# Antibody Fv design against an HNH endonuclease family protein from Enterobacteriaceae

Target sequence: MPFDSVINQINQHADNSGFIAALDEDLYEPRPNQVNLIKAILLRLDMEQQDESVIKTYTGRITIEHILPQALVNEYWINRFQPQEHVYWLHKIGNLTLISGSKNSEAQHYDFIKKKSIYEKLNSKSSFDLTKDVCNSSEWGLAELKMRHEKNENAIEEALVGLTYLKSSTRNNVAVELSKS

Starting Fv, numbered sequentially along each chain: VH: DVQLQESGPSLVKPSQTLSLTCSVTGDSIRSPDVSWIRKFPGNRLEYMGYVNILGFADYNPSLKSRISITRDTSKNQYYLDLNSVTTEDTATYYCANLKRSYWGQGTLVTVSA VL: DIVLTQSPATLSVTPGNSVSLSCRASQSVGYFLHWYQQKSHESPRLLIKAVLLLMSGIPSRFSGSGSGTDFTLSINSVETEDFGMYFCQQSNESTDTFGGGTKLEIK

Computed backbone of the complex, before any changes:
């Protein structure tokens, strides 16, 4: 599924109330078309954080990363999330980011400090501003997750509403072609 | 709140195409995902497929050769087409948004000569 | 396809008593396991999402537990409105599947 095609579809369905409500639901699902949608949303968020003078090329394998891991086994996460909070927030846009490379099932269990070190290493090869922003936190608990969730929702809503006066018209800023809403 | 309602024929002949419509009404102008599920006479439920908020469909592989799920966003309607039906396709058909648990009332479709 | 096996097929209970309904998956589904209730002549209603998440408007006497392949829906102090069919559903892989159901009926 072409990335530009998915971005165009998102822009065509910018009914803010319905689309934003969908972002409050669990976003991550392992189905192929849902995975591509999630990547497109996260790439769109990453583009919103870029300097307008910088053209970023996305190459290689891009993987959706859960900051709060899917398996609640490390004491770091167990001490910070109740089981109900874990399953509620696990698949929300506030807990999802992008990394380069293949998933490492062992790394999914790491505490936030070790995950942050890995993210910083991967960003030296393929920079995701969305993930760099996660690395600015000293810890990751429910408060940090909720704050990021609201930040991500607001950023998407503003990008869709304000598309007609965004300055950049690069190829990786597909909203320019659809800003005539 | 959001309401879903299935409509279409209650009787279809074997080898024909079963066509159903899901109409979405209520406070939401656009539903994000609509799934189709059917319940066979033995209380067995089968997921048929869905169309996501971008209009891309995904289907149960057992049905993929003869199923189509589409939508018309201007009418807020979602469509199920099932080709080449047999008596084994007799079921109650539901449209639903599974994430928010909004379900239609269901419509019984009988496939009989 | 992932097969979900529900047991027992029928469970008779006197109101006020507690019950547990079992769902077993043929392979791990992680936390992508959901519980539905369907009363006679009604559409299915989602009770519990992702093993543990009680949906809005569902009484607190309902709870879920388990992980991987073995899951349980618990109802503390069953009320007369709870009688009906209960289904588990998995959404872990490409094709969702449902269990065969457990009928909860009055003893």
């Amino acid at each position: 599924m072409p990335f530009d095609s998915v971005i165009n579809q998102i822009n065509q369905h910018a009914d803010n109330s319905g689309f934003i409500a969908a972002l409050d639901e669990d976003l991550y699902e392992p189905r192929p078309n849902q995975v591509n949608l999630i990547k497109a949303i996260l790439l769109r968020l990453d583009m919103e954080q870029q300097d307008e003078s910088v053209i970023k090329t996305y190459t290689g394998r891009i993987t959706i990363e859960h900051i709060l891991p899917q398996a609640l086994v490390n004491e770091y996460w167990i001490n910070r999330f109740q089981p109900q909070e874990h399953v509620y927030w696990l698949h929300k846009i506030g807990n999802l980011t992008l990394i380069s490379g293949s998933k490492n099932s062992e790394a999914q269990h790491y505490d936030f400090i070790k995950k942050k070190s890995i993210y910083e290493k991967l960003n030296s090869k393929s920079s995701f501003d969305l993930t760099k922003d996660v690395c600015n936190s000293s810890e990751w608990g429910l408060a940090e997750l909720k704050m990021r969730h609201e930040k991500n929702e607001n950023a998407i809503e503003e990008a869709l509403v304000g598309l007609t006066y965004l300055k950049s018209s690069t190829r990786n800023n597909v909203a320019v072609e659809l800003s005539k809403s | 709140d959001v309401q879903l309602q299935e409509s279409g024929p209650s009787l279809v002949k074997p080898s024909q195409t079963l066509s159903l419509t899901c109409s979405v009404t209520g406070d939401s102008i656009r539903s994000p995902d609509v799934s189709w599920i059917r319940k066979f006479p033995g209380n067995r439920l089968e997921y048929m497929g869905y169309v996501n908020i971008l209009g891309f469909a995904d289907y149960n592989p057992s049905l993929k050769s003869r199923i189509s799920i589409t939508r018309d966003t201007s009418k807020n309607q979602y469509y199920l087409d099932l080709n080449s039906v047999t008596t084994e396709d007799t079921a109650t058909y539901y449209c639903a948004n599974l994430k928010r648990s909004y379900w239609g009332q269901g419509t019984l479709v009988t496939v009989s000569a | 396809d992932i097969v979900l096996t529900q047991s027992p097929a029928t469970l008779s209970v006197t109101p006020g008593n507690s019950v547990s309904l079992s769902c077993r998956a043929s392979q791990s589904v992680g936390y992508f396991l959901h519980w539905y209730q369907q009363k006679s002549h009604e559409s299915p209603r989602l009770l519990i999402k992702a093993v543990l998440l009680l949906m809005s408007g569902i009484p607190s006497r309902f709870s879920g537990s388990g992980s991987g392949t073995d899951f349980t829906l618990s109802i503390n102090s069953v009320e007369t409105e709870d009688f009906g069919m209960y289904f588990c559903q998995q959404s872990n892989e490409s094709t969702d599947t449902f269990g065969g159901g457990t009928k909860l009926e009055i003893k």

No experimental measurements were used, so all structures and binding effects are computational predictions.

## Step 1: L:L52V/L:D96E

When L:L52V/L:D96E was modeled, the complex was greatly destabilized. In the starting baseline, L:L52 in CDR-L2 packed against target P83 and V87, while L:D96 in CDR-L3 formed a salt bridge with R31 (H: and L: mark the heavy and light chains; unprefixed residues are the target's). The variant could not be placed reliably. Both edits preserved chemical class but changed reach, which may have mattered at either site.

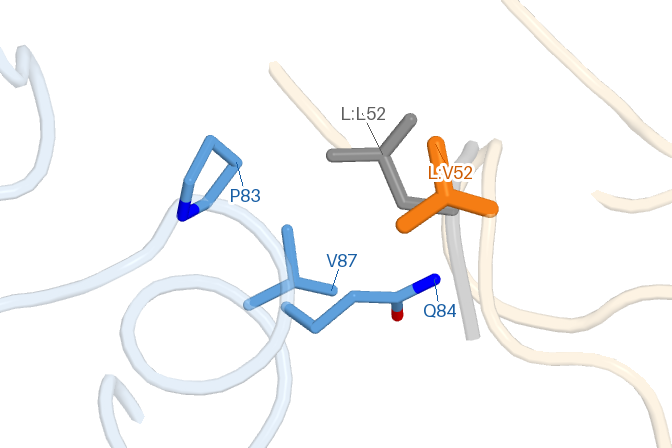
L:L52V beside target P83, Q84 and V87, with the old side chain gray, the new one orange and target residues blue. Only one of the repeated predictions is pictured each time, with dashes for its possible hydrogen bonds; the text follows the consensus of the predictions, so the two can differ.

## Step 2: H:N52H/L:F32K/L:L53F

The H:N52H/L:F32K/L:L53F variant lost much predicted strength against the baseline. H:N52 had grazed N33 and Q34, L:F32 had rested on H91, and L:L53 had packed against V87 and Y88. Introducing rings at H:52 and L:53 could have caused crowding, but without a dependable model no single edit could be blamed.

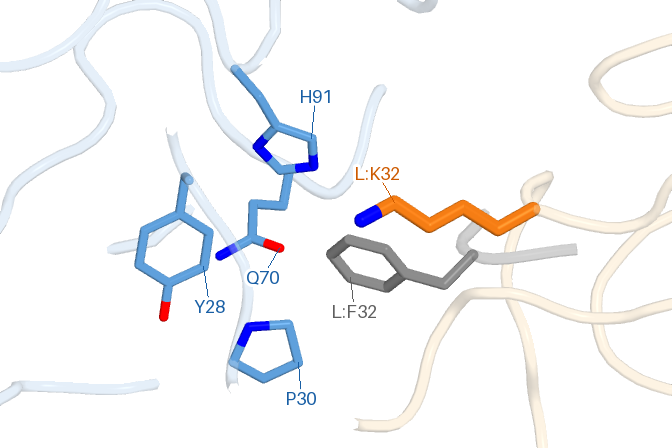
L:F32K with target Y28, P30 and H91.

## Step 3: L:Y31F/L:L52R

Predicted affinity for L:Y31F/L:L52R went down sharply, and no trustworthy binding mode emerged. L:Y31 in CDR-L1, which had packed on H86 and V87, lost only its hydroxyl. The larger chemical change put a long, charged arginine where leucine had met P83 and V87, plausibly a poor match for that nonpolar surface.

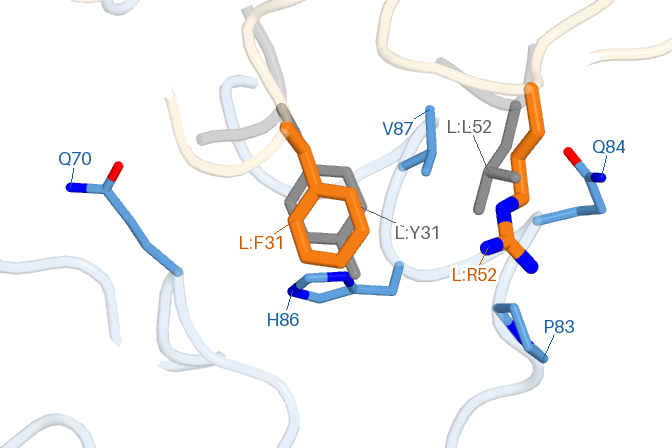
L:Y31F and L:L52R with target P83, H86 and V87.

## Step 4: H:R30Q/H:F56T/L:L52T

For H:R30Q/H:F56T/L:L52T, the computed call was much worse. H:R30 had only brushed G18, but H:F56 in CDR-H2 had covered M1, Q9 and N33. Threonine there and at L:52 offered less nonpolar surface to two separate patches. That was a possible cost, although the variant's placement was too uncertain to confirm it.

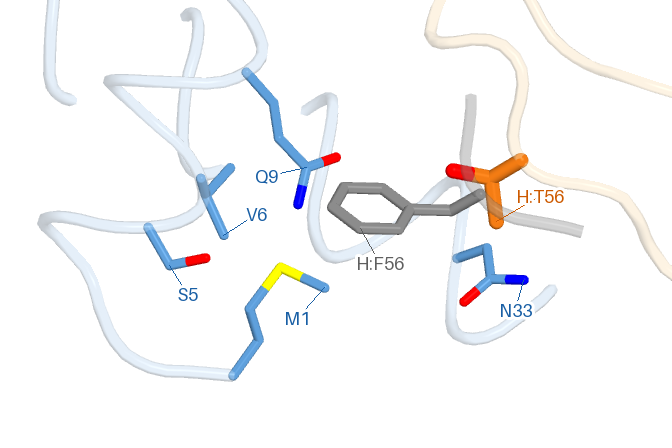
H:F56T with target M1, Q9 and N33.

## Step 5: H:F56L/L:Y31F/L:F32Y/L:L53F

Applied to the baseline, H:F56L/L:Y31F/L:F32Y/L:L53F disfavored predicted binding. All four sites had supplied packing: H:F56 against M1, Q9 and N33, and the light-chain residues against H86, V87, Y88 and H91. The replacements remained largely hydrophobic yet gave no reliable complex, suggesting that shape mattered as well as hydrophobicity.

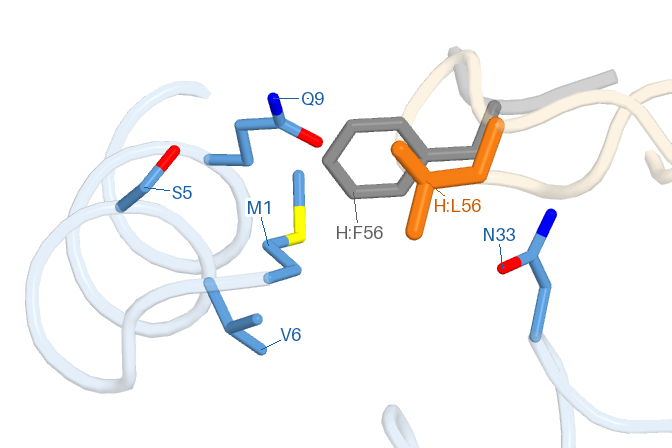
H:F56L with target M1, Q9 and N33.

## Step 6: H:P32I/H:R100F/L:N92D

When H:P32I/H:R100F/L:N92D was modeled, the complex was essentially unaffected, so the baseline stayed. Replacing H:R100 in CDR-H3 removed its packing and salt bridge with E25. H:I32 lost proline's faint contact with A22, while L:D92 skimmed P30 as asparagine had.

Elsewhere, H:Y50 and H:N52 engaged Q34, and H:D33 no longer sat near the like-charged E29. Either the salt bridge contributed little or these changes offset its loss.

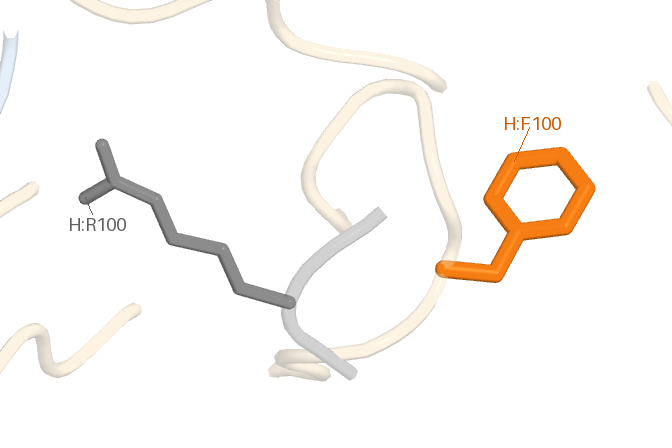
H:R100F, with the old binder laid onto the new pose and no target residue close enough to draw.

## Step 7: H:P32L/L:Y31P

The H:P32L/L:Y31P variant kept roughly the baseline's predicted strength and was not adopted. H:L32 made no persistent contact. At L:31, tyrosine's packing on H86 and V87 gave way to proline's glancing contact with V87 and L90, while H:Y50 gained a hydrogen bond to Q34. The ring at L:31 therefore seemed dispensable in this combination.

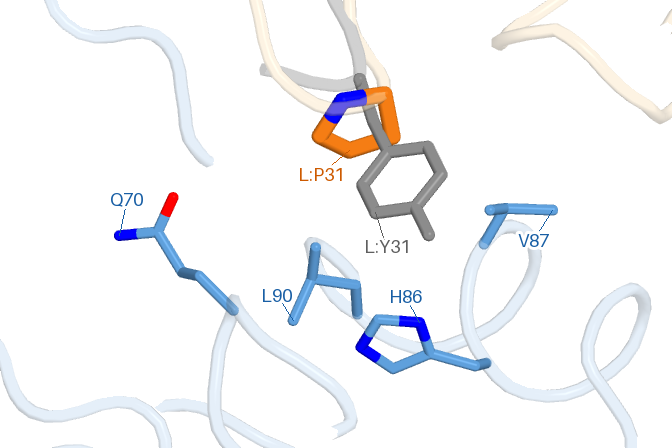
L:Y31P with target H86, V87 and L90.

## Step 8: H:I29V/H:R30F/H:L54A

Predicted affinity for H:I29V/H:R30F/H:L54A went up, and this variant became the baseline. In CDR-H1, H:V29 gave up a marginal contact with D15, and H:F30 lightly touched N16, G18 and F19, where arginine had reached only G18. In CDR-H2, H:A54 retained L37 but lost leucine's packing on Q9 and I10.

The contacts did not readily explain the gain. Phenylalanine may have suited the surface near F19, or alanine may have eased a tight fit.

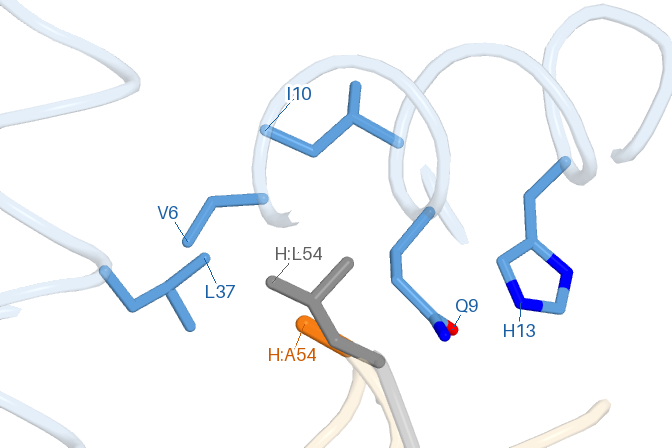
H:L54A with target Q9, I10 and L37.

## Step 9: L:A50W/L:L53Q

For L:A50W/L:L53Q, the computed call was much worse. L:W50 packed on D26 and V87, whereas alanine had just grazed V87. L:Q53 kept V87 but lost leucine's contacts with Q84 and Y88. L:Y31 also lost its packing, and H:R100 its hydrogen bond to the A21 backbone. The bulky indole may have displaced its neighbors, and polar glutamine may have covered the helix less well.

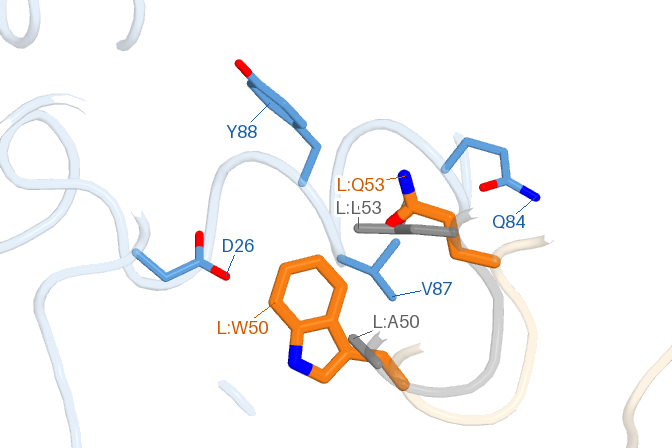
L:L53Q and L:A50W with target D26, Q84, V87 and Y88.

## Step 10: H:F30W/H:Y50R/L:L53T

Applied to the baseline, H:F30W/H:Y50R/L:L53T disfavored predicted binding. H:W30 packed more fully on G18 and F19 than phenylalanine had. H:R50 kept tyrosine's packing on R31 and added a salt bridge with E29, but brought positive charge close to R31. L:T53 only skimmed Q84 and V87, leaving Y88, and H:R100 lost its bond to A21. Repulsion and weaker packing at L:53 could have outweighed the new contacts.

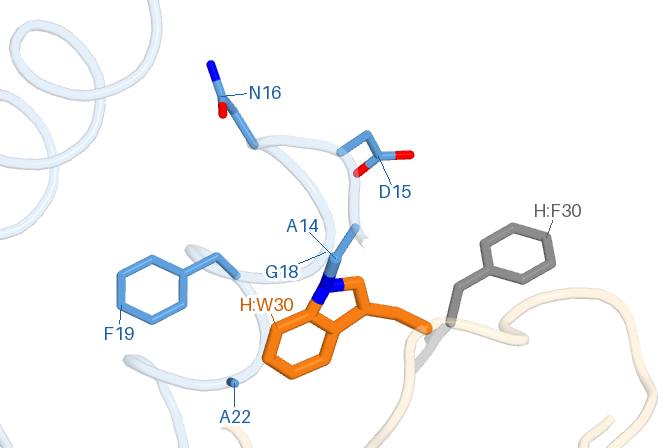
H:F30W with target N16, G18 and F19.

## Step 11: H:V29E/H:S31T/L:D96Q

When H:V29E/H:S31T/L:D96Q was modeled, the complex was severely destabilized and its arrangement became uncertain. H:V29 had made no lasting target contact, and H:S31 had brushed H13 and N16. Glutamine removed the charge with which L:D96 paired with R31. Glutamate at H:29, a position that often points inward to support CDR-H1, might also have disturbed that loop.

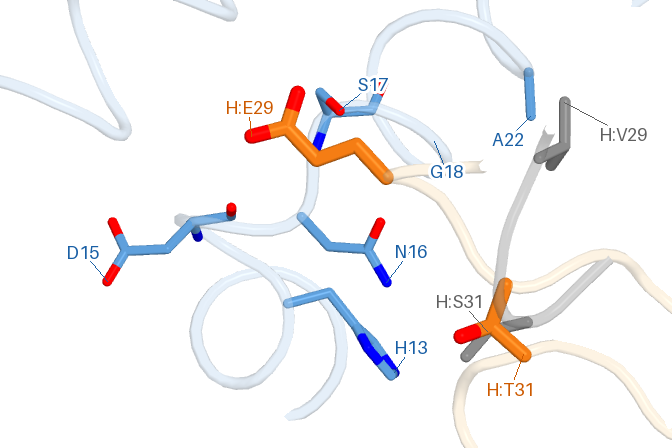
H:V29E and H:S31T, laid onto the earlier design's pose, with target H13, D15 and N16.

## Step 12: H:F30R/H:S31Y/H:N52D

The H:F30R/H:S31Y/H:N52D variant lost considerable predicted strength against the baseline and lacked a dependable model. It restored arginine near F19, put a large ring where H:S31 had grazed H13 and N16, and introduced a charge beside N33, Q34 and L37. Unlike asparagine, aspartate normally cannot donate a side-chain hydrogen bond, one of several possible costs.

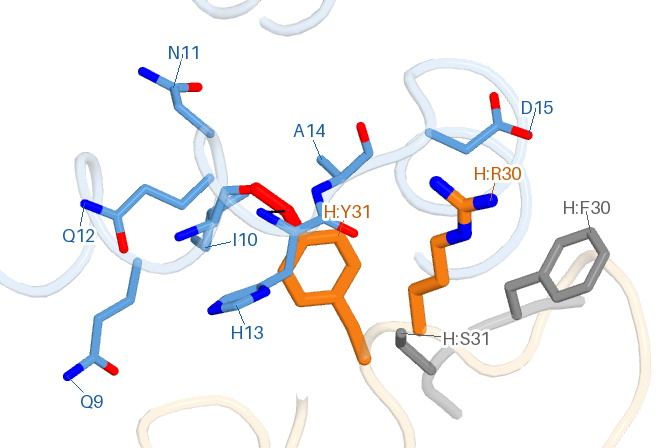
H:F30R and H:S31Y with target H13, A14 and D15.

## Step 13: H:P32L/L:F32K/L:E93T/L:S94D

Predicted affinity for H:P32L/L:F32K/L:E93T/L:S94D went up, making it the new baseline. H:L32 packed on F19, where proline had made no stable contact. L:K32 gave up phenylalanine's packing on P30 but kept H91 and hydrogen-bonded to the Y28 backbone; lysine can pack with its hydrocarbon stem while bonding through its tip. L:T93 remained peripheral, and L:D94 firmed up serine's light contact with target P32.

R31 exchanged its salt bridge with L:D96 for one with H:D33. H:D33 and H:Y50 gained hydrogen bonds to Q34, while H:R100 lost its bond to A21. H:P32L and L:F32K had appeared in the neutral step 7 and unfavorable step 2, respectively, showing why a combination's outcome cannot be assigned to each member.

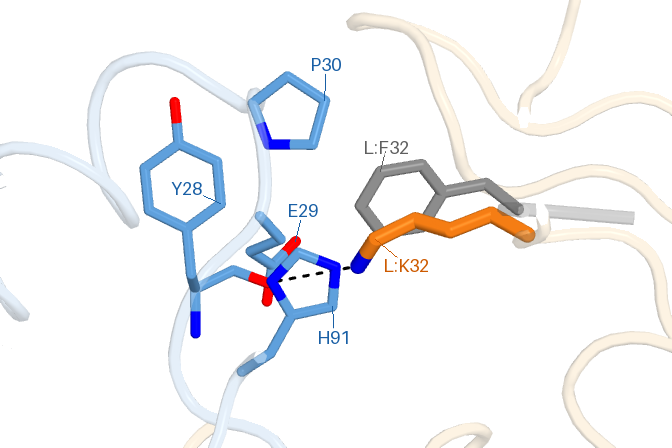
L:F32K with target Y28, P30 and H91.

## Step 14: H:S28F/H:Y50E/H:N52L

For H:S28F/H:Y50E/H:N52L, the computed call was much worse, with no reliable placement. H:S28 had scarcely reached G18, but H:Y50 had packed on R31 and Q34 and bonded to the Q34 backbone. H:N52 had also hydrogen-bonded to Q34. Glutamate lacked the ring and leucine the amide, so disruption around Q34 was a reasonable inference.

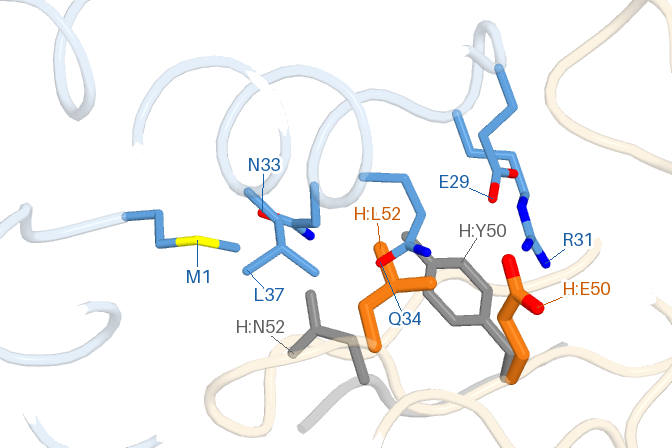
H:Y50E and H:N52L, laid onto the earlier design's pose, with target E29, R31 and Q34.

## Step 15: H:A57S/H:K99R

Applied to the baseline, H:A57S/H:K99R favored predicted binding, and both edits were carried forward. H:S57 preserved alanine's backbone hydrogen bond to N33. In CDR-H3, H:K99 had paired with E29 while lying near the like-charged R31. H:R99 kept the salt bridge, shed that close approach, packed on E29 and hydrogen-bonded to the D26 and L27 backbones.

Arginine's multiple donors probably suited this loop, although the edit was not tested alone. Packing also appeared on A22, L37 and V87, while the H:D33 bridge to R31 and L:D94 packing on P32 disappeared.

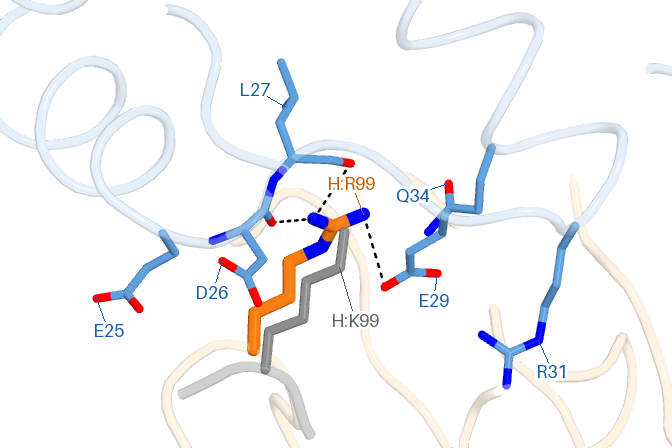
H:K99R with target D26, L27, E29 and R31.

## Step 16: H:F30I/H:D58W/L:L52I

When H:F30I/H:D58W/L:L52I was modeled, the complex was strongly destabilized and could not be positioned with confidence. By then, H:F30 packed across H13, A14, G18, F19 and A22. H:D58 lay against R31 and hydrogen-bonded to the side chain and backbone of N33, while L:L52 covered P83, Q84 and V87. Isoleucine's branching could have spoiled either packing site, and tryptophan lacked aspartate's compact hydrogen-bond acceptors.

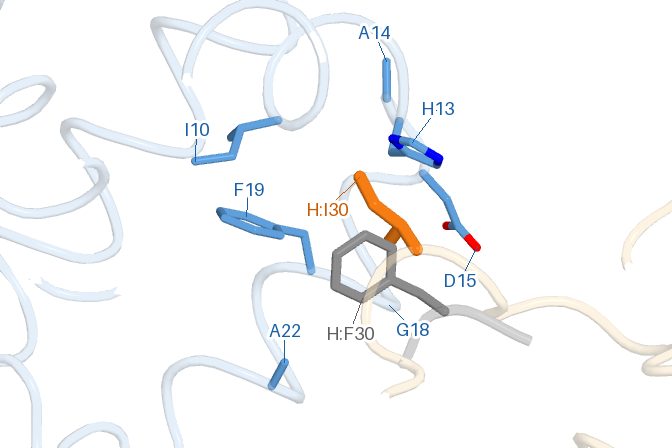
H:F30I with target H13, A14, G18, F19 and A22.

## Step 17: H:A54W/H:R99V/L:A50M

The H:A54W/H:R99V/L:A50M variant lost much predicted strength against the baseline, and its binding mode was unresolved. H:A54 and L:A50 had already packed on V6 and V87, respectively, so larger side chains may not have fitted. Valine at H:99 could supply neither the E29 salt bridge nor arginine's bonds to D26 and L27.

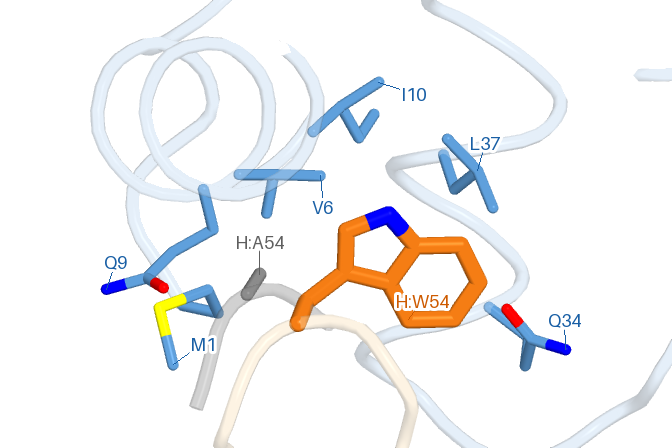
H:A54W with target V6, Q9, I10 and L37.

## The resulting design

The best design came from step 15 and was predicted to bind far better than the start, with a confidently modeled interface. It carried H:I29V/H:R30F/H:P32L/H:L54A/H:A57S/H:K99R and L:F32K/L:E93T/L:S94D.

Final sequence: VH: DVQLQESGPSLVKPSQTLSLTCSVTGDSVFSLDVSWIRKFPGNRLEYMGYVNIAGFSDYNPSLKSRISITRDTSKNQYYLDLNSVTTEDTATYYCANLRRSYWGQGTLVTVSA VL: DIVLTQSPATLSVTPGNSVSLSCRASQSVGYKLHWYQQKSHESPRLLIKAVLLLMSGIPSRFSGSGSGTDFTLSINSVETEDFGMYFCQQSNTDTDTFGGGTKLEIK

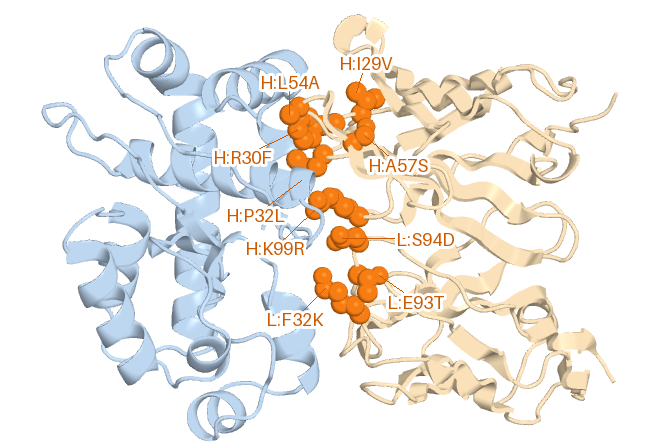
The whole final complex, with the target pale blue, the binder pale orange and side chains that differ from the start as orange spheres.

## What this target wants from a binder

The predictions favored fitted nonpolar packing: an aromatic ring at H:30 and leucine at H:32 around F19 and A22, phenylalanine at H:56 against M1 and N33, and leucines at L:52 and L:53 on the helix bearing V87. Alanine sufficed at H:54 and L:50.

Between these patches, they favored polar partners for the stretch from D26 to Q34. H:R99 engaged E29 and the nearby backbone, L:K49 paired with D26, and L:D96 again paired with R31 in the final model. H:Y50, H:N52 and H:D58 supplied hydrogen bonds around N33 and Q34, while lysine at L:32 packed on H91.

The predictions argued against added bulk at H:54 or L:50, replacing either CDR-L2 leucine, placing positive charge beside R31, and removing the polar partners of E29, N33 and Q34. Because every step combined edits, these preferences remained inferences about individual positions.